The target is a DUF3768 domain-containing protein from Hyphomonas.

Target sequence: MPLTAVPVASRTNKEAKPMTNPTANIIASQNDAFRQCIASNLATETQPKAPDGMVVMTQRVSTLDIAEQVSLLLVVRNYSSFDLDNDPHGERDFGAIDLHGAKWFWKIDYYANGNCDSGSEDPSDPAKCYRVLTIMHASEY

Starting antibody Fv, with heavy (H:) and light (L:) chains each numbered sequentially: VH: QVQLVQSGAEVAKPGTSVKLSCKASGYTFTHYSIQWVKQRPGQGLEWIGTIRPERDKAGYAQKFQGKATLTADKSSKTVYMHLSSLASEDSAVYYCARMGYSDESQQYYWGQGTSVTVSS VL: DIVMTQSHLSMSTSLGDPVSITCKASQDVSNKLAWYQQKPGQSPRRLIYSASNRVIGVPDRFTGSGAGTDFTFTISSVQAEDLAVYYCQQLSSSPGTFGGGTKLEIK

Folding the sequences together gives this model.
Amino acid sequence: MPLTAVPVASRTNKEAKPMTNPTANIIASQNDAFRQCIASNLATETQPKAPDGMVVMTQRVSTLDIAEQVSLLLVVRNYSSFDLDNDPHGERDFGAIDLHGAKWFWKIDYYANGNCDSGSEDPSDPAKCYRVLTIMHASEY
Amino acid sequence: QVQLVQSGAEVAKPGTSVKLSCKASGYTFTHYSIQWVKQRPGQGLEWIGTIRPERDKAGYAQKFQGKATLTADKSSKTVYMHLSSLASEDSAVYYCARMGYSDESQQYYWGQGTSVTVSS
Amino acid sequence: DIVMTQSHLSMSTSLGDPVSITCKASQDVSNKLAWYQQKPGQSPRRLIYSASNRVIGVPDRFTGSGAGTDFTFTISSVQAEDLAVYYCQQLSSSPGTFGGGTKLEIK
């Protein structure tokens, strides 16, 4: 049961910003870089250091066999199907996947540091952001 | 099935504010963003903004920044739009609509609209 | 903001005839384009997504085509219930702008 405690307060963002602002583009690029480094132990790694963070798989994901888990991780790593419907804020921080006869979601949450007890003040600043990517069955979201 | 039920018509004086609601049912509220759209009498559709209820995260078209504020209440599965400093150009029908989220859900569901009339 | 232009405010056609409505984007939106129908006194209804795919339950006389900046919505054989205003919307980037609408009138 790979569950980490996630502070509830970090899930609200009361500051509304224009969706095309440069900060969102920076965050999106960092989120892409973060996802592209998951499952790096499955291939030779030659890329720059990824943003700080961790990957969490929920109970339903964890009960998949290893081959199925690896397949799902690779689809998340290579995910690029963003549009206004699933990415209205331009941060590329969420996606839905149809695989293994089921629907799965992934999302990235931003914390101030690896203790994950408060939200990041500025996710675009690597010194102020620790990412948690959660991969889950749709029913767990 | 999927429903978005909007609050009733509003008549307001210039300079005041109103808060419109959009109550969702028939689906998992946190899985979808809700957009808001303005339609002045005899005019086309104008995109106001969107909110992701899971994060209570909102974004706006530039012209509505400061005019409209979107919030969500997960417990009541309701999204609210607050319109401030009302003027005659704010008289319109306002729709909420559930957006998609990926390859699987492309059908939009629209609320019935809320009429706002600003009169002196 | 991406400007979506529907060059005709209205179009007149006869029952049974085909009609095509165009939509032009000010920049490349790939295939991230939807078409909506709004009948008098009603909320909009999405008919087409991703430029050419029909929403489930939409009759096959409604089709969409195009990519990039130039998009076309076609009704192959207009029926009386098709009297409405038709809008395009781009879904490539925020804000999700709509075209100005094209009113379909039946002669």
């Amino acid at each position: 049961m790979p569950l980490t405690a996630v502070p509830v307060a970090s899930r609200t963002n009361k500051e509304a910003k224009p969706m095309t602002n440069p900060t969102a583009n920076i965050i999106a690029s960092q989120n892409d870089a973060f996802r592209q480094c998951i499952a790096s132990n499955l291939a030779t790694e030659t890329q720059p250091k990824a943003p700080d963070g961790m990957v969490v798989m929920t109970q339903r994901v964890s009960t998949l066999d290893i081959a199925e888990q690896v397949s799902l991780l690779l689809v998340v790593r290579n995910y690029s199907s963003f549009d206004l419907d699933n990415d209205p804020h331009g941060e590329r921080d969420f996606g839905a996947i149809d695989l293994h006869g089921a629907k799965w979601f992934w999302k990235i949450d931003y914390y101030a540091n690896g203790n994950c007890d408060s939200g990041s003040e500025d996710p675009s600043d690597p010194a102020k952001c620790y990412r948690v990517l959660t991969i889950m069955h749709a029913s767990e979201y | 099935q999927v429903q978005l039920v909007q609050s009733g018509a509003e008549v307001a004086k210039p300079g005041t504010s109103v808060k419109l609601s959009c109550k969702a049912s028939g689906y998992t509220f946190t899985h979808y963003s809700i957009q808001w759209v303005k339609q002045r009498p005899g005019q086309g559709l104008e995109w106001i903004g969107t909110i992701r209820p899971e994060r209570d995260k909102a974004g706006y078209a530039q012209k509505f920044q400061g005019k409209a504020t979107l919030t969500a209440d997960k417990s009541s599965k309701t999204v609210y739009m607050h319109l401030s400093s009302l003027a005659s150009e704010d008289s319109a029908v306002y729709y909420c609509a559930r957006m998609g989220y990926s390859d699987e859900s492309q059908q939009y569901y629209w609320g019935q609209g809320t009429s706002v009339t600003v009169s002196s | 903001d991406i400007v979506m232009t529907q060059s005709h405010l209205s179009m007149s056609t006869s029952l049974g005839d085909p009609v095509s409505i165009t939509c032009k984007a000010s920049q490349d939106v790939s295939n991230k384009l939807a078409w909506y129908q709004q009948k008098p006194g009603q909320s909009p209804r999405r008919l087409i997504y991703s430029a050419s795919n029909r929403v489930i339950g939409v009759p096959d006389r409604f089709t969409g085509s195009g990519a990039g900046t130039d998009f076309t919505f076609t009704i192959s054989s207009v029926q009386a219930e098709d009297l409405a205003v038709y809008y395009c919307q781009q879904l490539s980037s925020s804000p999700g702008t709509f075209g100005g609408g094209t009113k379909l009138e039946i002669k």

All structures and binding outcomes described here are computed predictions, not measurements.

Round 1 pairs H:Ser33Leu in CDR-H1 with H:Ala58Thr in CDR-H2, and predicted binding is essentially unchanged. The serine only grazes the target's Asp85, whereas the leucine rests against Asn86 and Pro88 in the same loop. H:Thr58 makes a backbone hydrogen bond to target His89, but H:Met99 loses contact with target Leu84, so the changes may cancel. The starting design remains the template, the best design so far, on which each round builds.

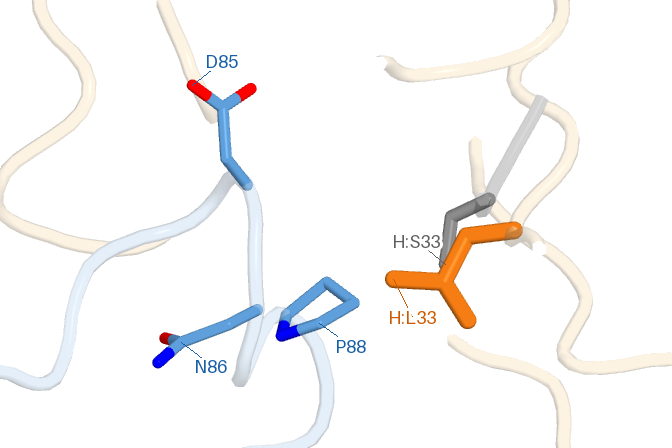
H:Ser33Leu beside target Asp85, Asn86 and Pro88, with the old side chain gray, the new one orange and target residues blue. In every panel, a dashed line is a polar contact in that particular model; the text follows the consensus of the predictions, so the two can differ.

Round 2 tries H:Ser33Phe alone, with no clear predicted effect. The ring also lies against target Asn86 and Pro88, while H:Met99 again leaves Leu84 and H:Glu54 leaves Tyr141. Bulk here seems to trade old contacts for new ones, and the serine stays.

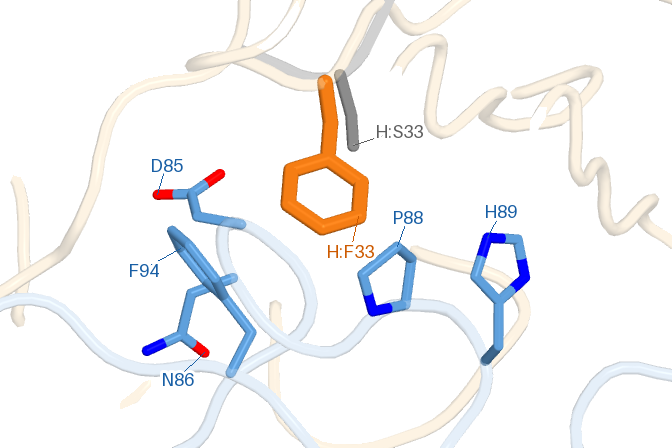
H:Ser33Phe with target Asp85, Asn86, Pro88, His89 and Phe94.

In round 3, H:Asp56Gly in CDR-H2 is expected neither to help nor to hurt. The aspartate merely brushes target Asn13 and the glycine makes no lasting contact, so little appears to be at stake. The template is unchanged.

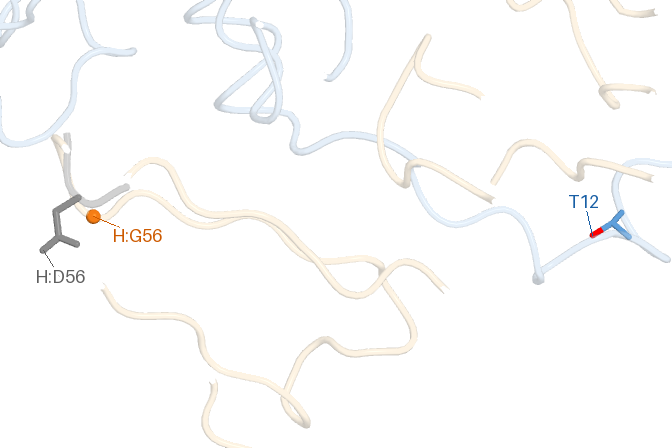
H:Asp56Gly near target Thr12.

Round 4 places L:Ser93Tyr in CDR-L3. The modelled interaction stays about as strong, and the mutation is set aside. Despite its size, the tyrosine makes only the same glancing contact with target Leu84 as the serine.

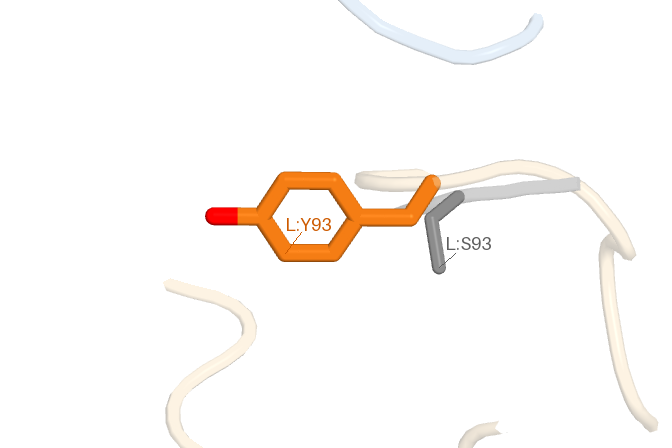
L:Ser93Tyr, with no target residue close enough to be drawn.

H:Ser33Asn, in round 5, is predicted to improve binding. Where the serine hardly reaches target Asp85, the asparagine forms a hydrogen bond to its backbone. Since leucine and phenylalanine bring no benefit, the position seems to reward a well-placed polar group more than added surface. H:Asn33 enters the template.

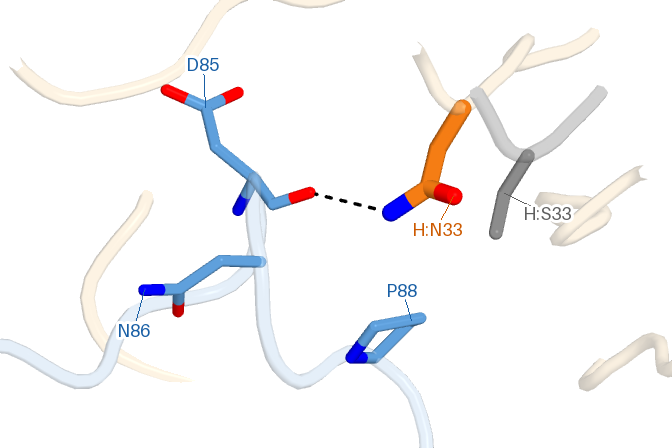
H:Ser33Asn with target Asp85, Asn86 and Pro88.

Round 6 makes H:Lys57Ala in CDR-H2, and the modelled interaction gets weaker. The lysine forms a salt bridge with target Glu91 and meets His89 through both packing and a backbone hydrogen bond. Alanine touches His89 and Asn13 but keeps neither polar link, and the antibody shifts on the target. A positive charge probably suits this acidic loop, and the lysine is retained.

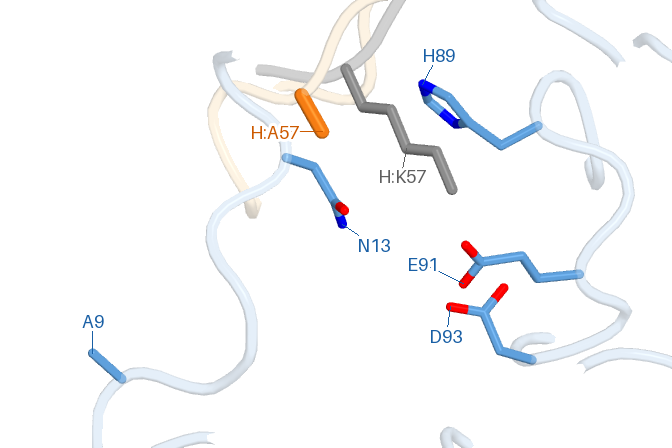
H:Lys57Ala with target Asn13, His89, Glu91 and Asp93.

With H:Tyr108Gln in CDR-H3, round 7 comes out level in predicted binding. The tyrosine lies against target Asp85 and hydrogen-bonds to it, while glutamine has no steady partner. The pose adjusts, however: L:Arg46 pairs with Asp85, and L:Lys32 bonds to the backbone of target Phe82. These contacts may compensate. The template keeps its tyrosine.

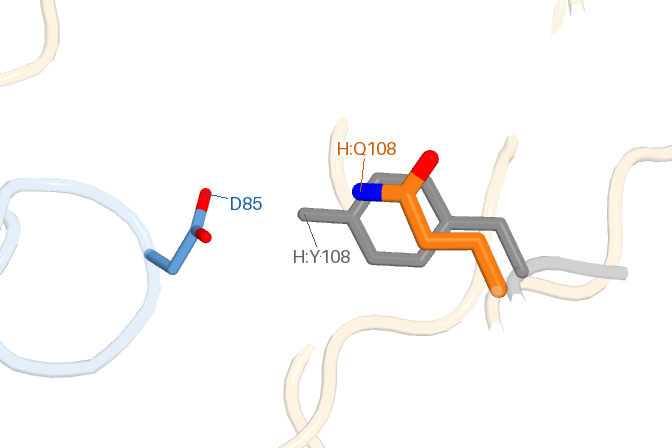
H:Tyr108Gln beside target Asp85.

Round 8 introduces H:Arg52Ile in CDR-H2, a predicted loss that is not carried forward. The arginine forms a salt bridge with target Asp93 and leans on Phe94, whereas isoleucine contacts Pro88. The pose moves, and H:Arg55 loses its hydrogen bond to the backbone of target Ile108. The cost could come from the missing salt bridge, the wider rearrangement or both.

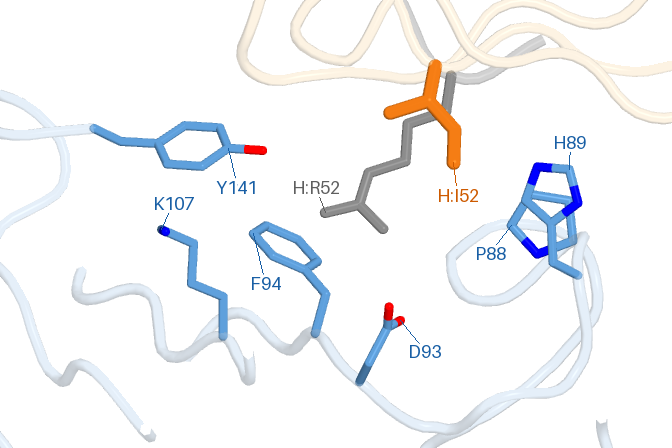
H:Arg52Ile with target Pro88, Asp93, Phe94 and Lys107.

Round 9 combines H:Ser102Arg and H:Asp103Thr in CDR-H3, giving a poorer predicted binder. The serine's faint contacts with target Ala96 and Asp98 give way to arginine packing against Ser81. Threonine replaces a likely repulsion from target Asp98 with a hydrogen bond, but forfeits the aspartate's salt bridge to Lys103. The pose also shifts. Neither mutation can be blamed individually, and both are dropped.

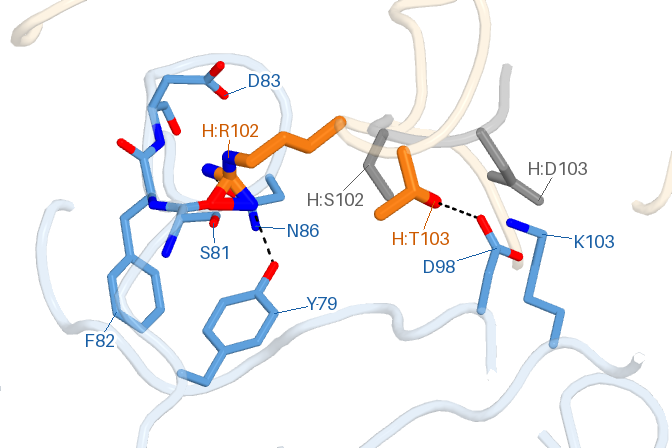
H:Ser102Arg and H:Asp103Thr with target Ser81, Asp83, Asp98 and Lys103.

In round 10, H:Ser102Pro makes the modelled interaction stronger. Unlike the serine, proline settles against Ala96 and Phe105 on the target's strands, and its backbone hydrogen-bonds to Lys103. In the altered pose, H:Tyr101 gains contacts with target Tyr79, Asp85 and Asn86, although H:Arg52 loses its salt bridge to Asp93. The proline ring plausibly suits this nonpolar patch while restraining CDR-H3. It joins the template.

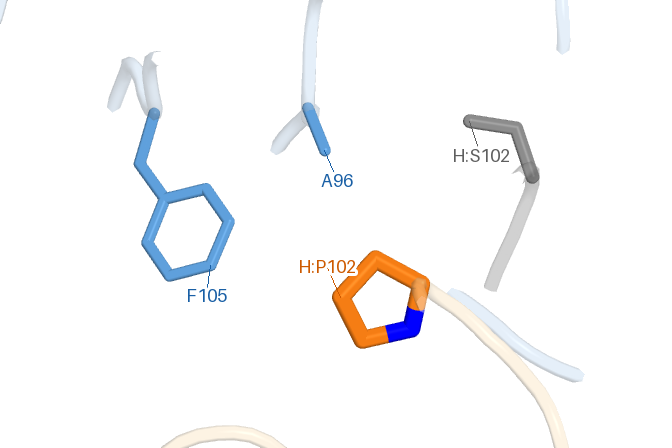
H:Ser102Pro with target Ala96 and Phe105, the old binder laid onto the new pose.

Round 11 tests H:Tyr101Asp with H:Pro102Val. The pair is predicted to impair binding severely and is discarded. The tyrosine spans target Asp85, Asn86, Phe94 and Ala96, with hydrogen bonds to Tyr79 and the Ala96 backbone. Aspartate exchanges all this for a salt bridge to Lys103. Valine touches Ala96 and Asp98 but lacks the proline's links to Phe105 and Lys103, and L:Arg46 parts from Asp85. A charge on this largely nonpolar surface may be costly, though the effects of the mutations cannot be separated.

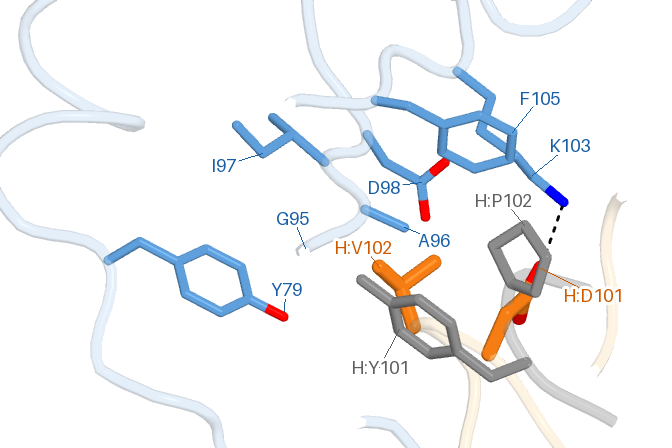
H:Tyr101Asp and H:Pro102Val with target Tyr79, Ala96, Asp98, Lys103 and Phe105.

H:Tyr108Gly, the mutation of round 12, is expected to hurt, so the template stands. The tyrosine's packing and hydrogen bond with target Asp85 disappear. Glutamine gives up the same contacts without penalty on an earlier template, so they do not fully explain the result. Glycine may also leave the loop too flexible.

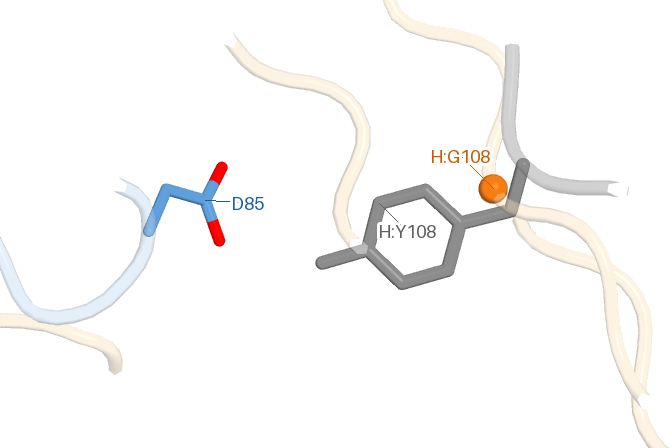
H:Tyr108Gly beside target Asp85.

Round 13 brings together H:Met99Val and H:Tyr101Phe in CDR-H3 and yields a better predicted binder. Valine preserves the methionine's contact with target Asp85. Phenylalanine sheds the tyrosine's hydrogen bonds and its Asp85 contact, but stays against Asn86, Phe94 and Ala96 and adds Gly95 and Phe105. A purely nonpolar ring may fit these strands more closely, although the credit belongs to the pair. Both pass into the template.

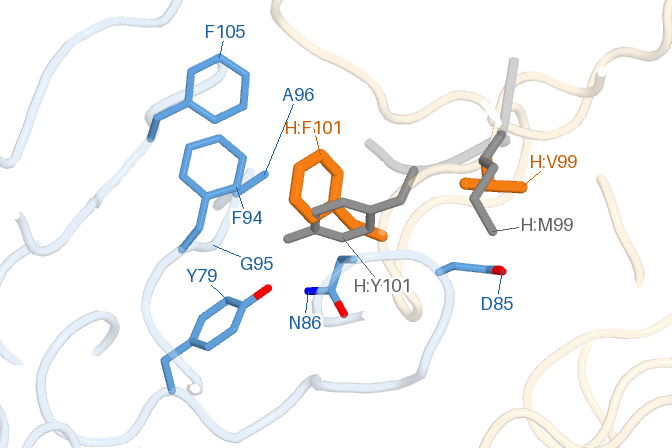
H:Met99Val and H:Tyr101Phe with target Asp85, Asn86, Phe94, Gly95, Ala96 and Phe105.

In round 14, L:Lys32Val in CDR-L1 makes little predicted difference and is not adopted. The lysine hydrogen-bonds to the backbone of target Phe82 and lies along Asp83, which valine only skims. These contacts apparently contribute little.

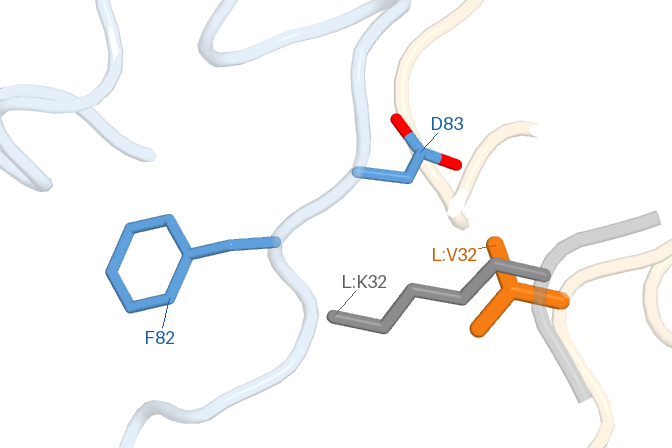
L:Lys32Val with target Phe82 and Asp83.

Round 15 makes H:Arg52Pro, a predicted gain that becomes the template. The arginine, by now only resting on target Phe94, gives way to a proline against Pro88. H:Lys57 gains a salt bridge to target Asp93 and H:Ala58 a backbone hydrogen bond to His89, while H:Arg55 loses its pairing with Asp109. Isoleucine also reaches Pro88, so that contact alone is an unlikely explanation. Proline may shape CDR-H2 more favorably, and the arginine may be cheaper to replace now that its own salt bridge is gone.

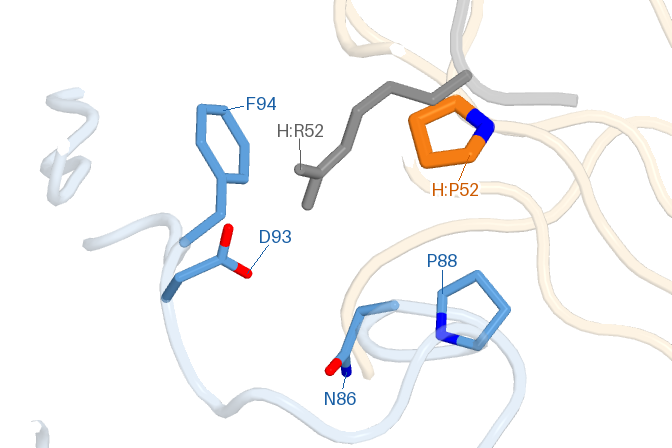
H:Arg52Pro with target Asn86, Pro88, Asp93 and Phe94.

Round 16 couples H:Gly100Ser with H:Phe101Asn in CDR-H3. Predicted binding holds about steady, and neither is kept. Serine, like glycine, scarcely meets target Asp85. Asparagine retains the ring's contact with Ala96 but not those with Asn86, Phe94 or Gly95. New contacts may offset this, as H:Tyr32 hydrogen-bonds to target Lys103 and H:Pro102 reaches Ser81 and Asn86. An aromatic ring at H:101 therefore seems dispensable in this combination.

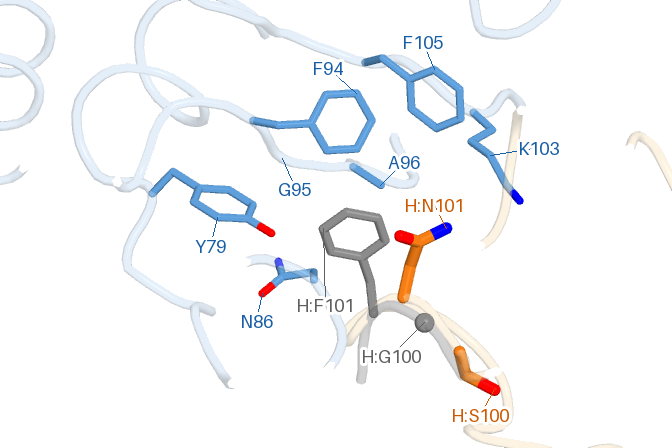
H:Gly100Ser and H:Phe101Asn with target Asn86, Phe94, Gly95, Ala96 and Lys103.

The best design overall is the template from round 15, which carries H:Ser33Asn, H:Arg52Pro, H:Met99Val, H:Tyr101Phe and H:Ser102Pro. It is a far better predicted binder than the starting antibody, and its interface is modelled with confidence.

Final sequence: VH: QVQLVQSGAEVAKPGTSVKLSCKASGYTFTHYNIQWVKQRPGQGLEWIGTIPPERDKAGYAQKFQGKATLTADKSSKTVYMHLSSLASEDSAVYYCARVGFPDESQQYYWGQGTSVTVSS VL: DIVMTQSHLSMSTSLGDPVSITCKASQDVSNKLAWYQQKPGQSPRRLIYSASNRVIGVPDRFTGSGAGTDFTFTISSVQAEDLAVYYCQQLSSSPGTFGGGTKLEIK

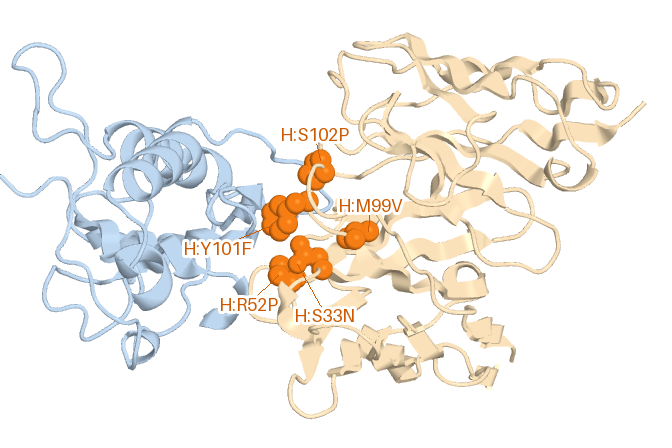
The whole final complex, with the target pale blue, the binder pale orange and side chains that differ from the start as orange spheres.

The predictions favor a binder that meets the target's acidic loop, from Asp83 to Asp93, with positive charges and backbone hydrogen bonds. Around target Asp85, that means asparagine at H:33, supported in the final model by the framework residue L:Arg46, by H:Val99, and by L:Leu91, which also pairs backbone to backbone with target Leu84. Further along, H:Lys57 and H:Arg55 supply the charge for target Glu91 and Asp93, while H:Thr50 and H:Pro52 cover Pro88. At the target's C-terminal end, H:His31 holds Ala138 and H:Glu54 rests on Tyr141.

Over the strands bearing target Phe94, Ala96 and Phe105, the models prefer proline at H:102 and an uncharged residue at H:101, with phenylalanine alongside H:Val99 in the best design. They argue against alanine at H:57, isoleucine at H:52, glycine at H:108, the H:Arg102 and H:Thr103 pair and, most strongly, H:Asp101 with H:Val102. Extra bulk at H:33 or L:93 brings no predicted reward.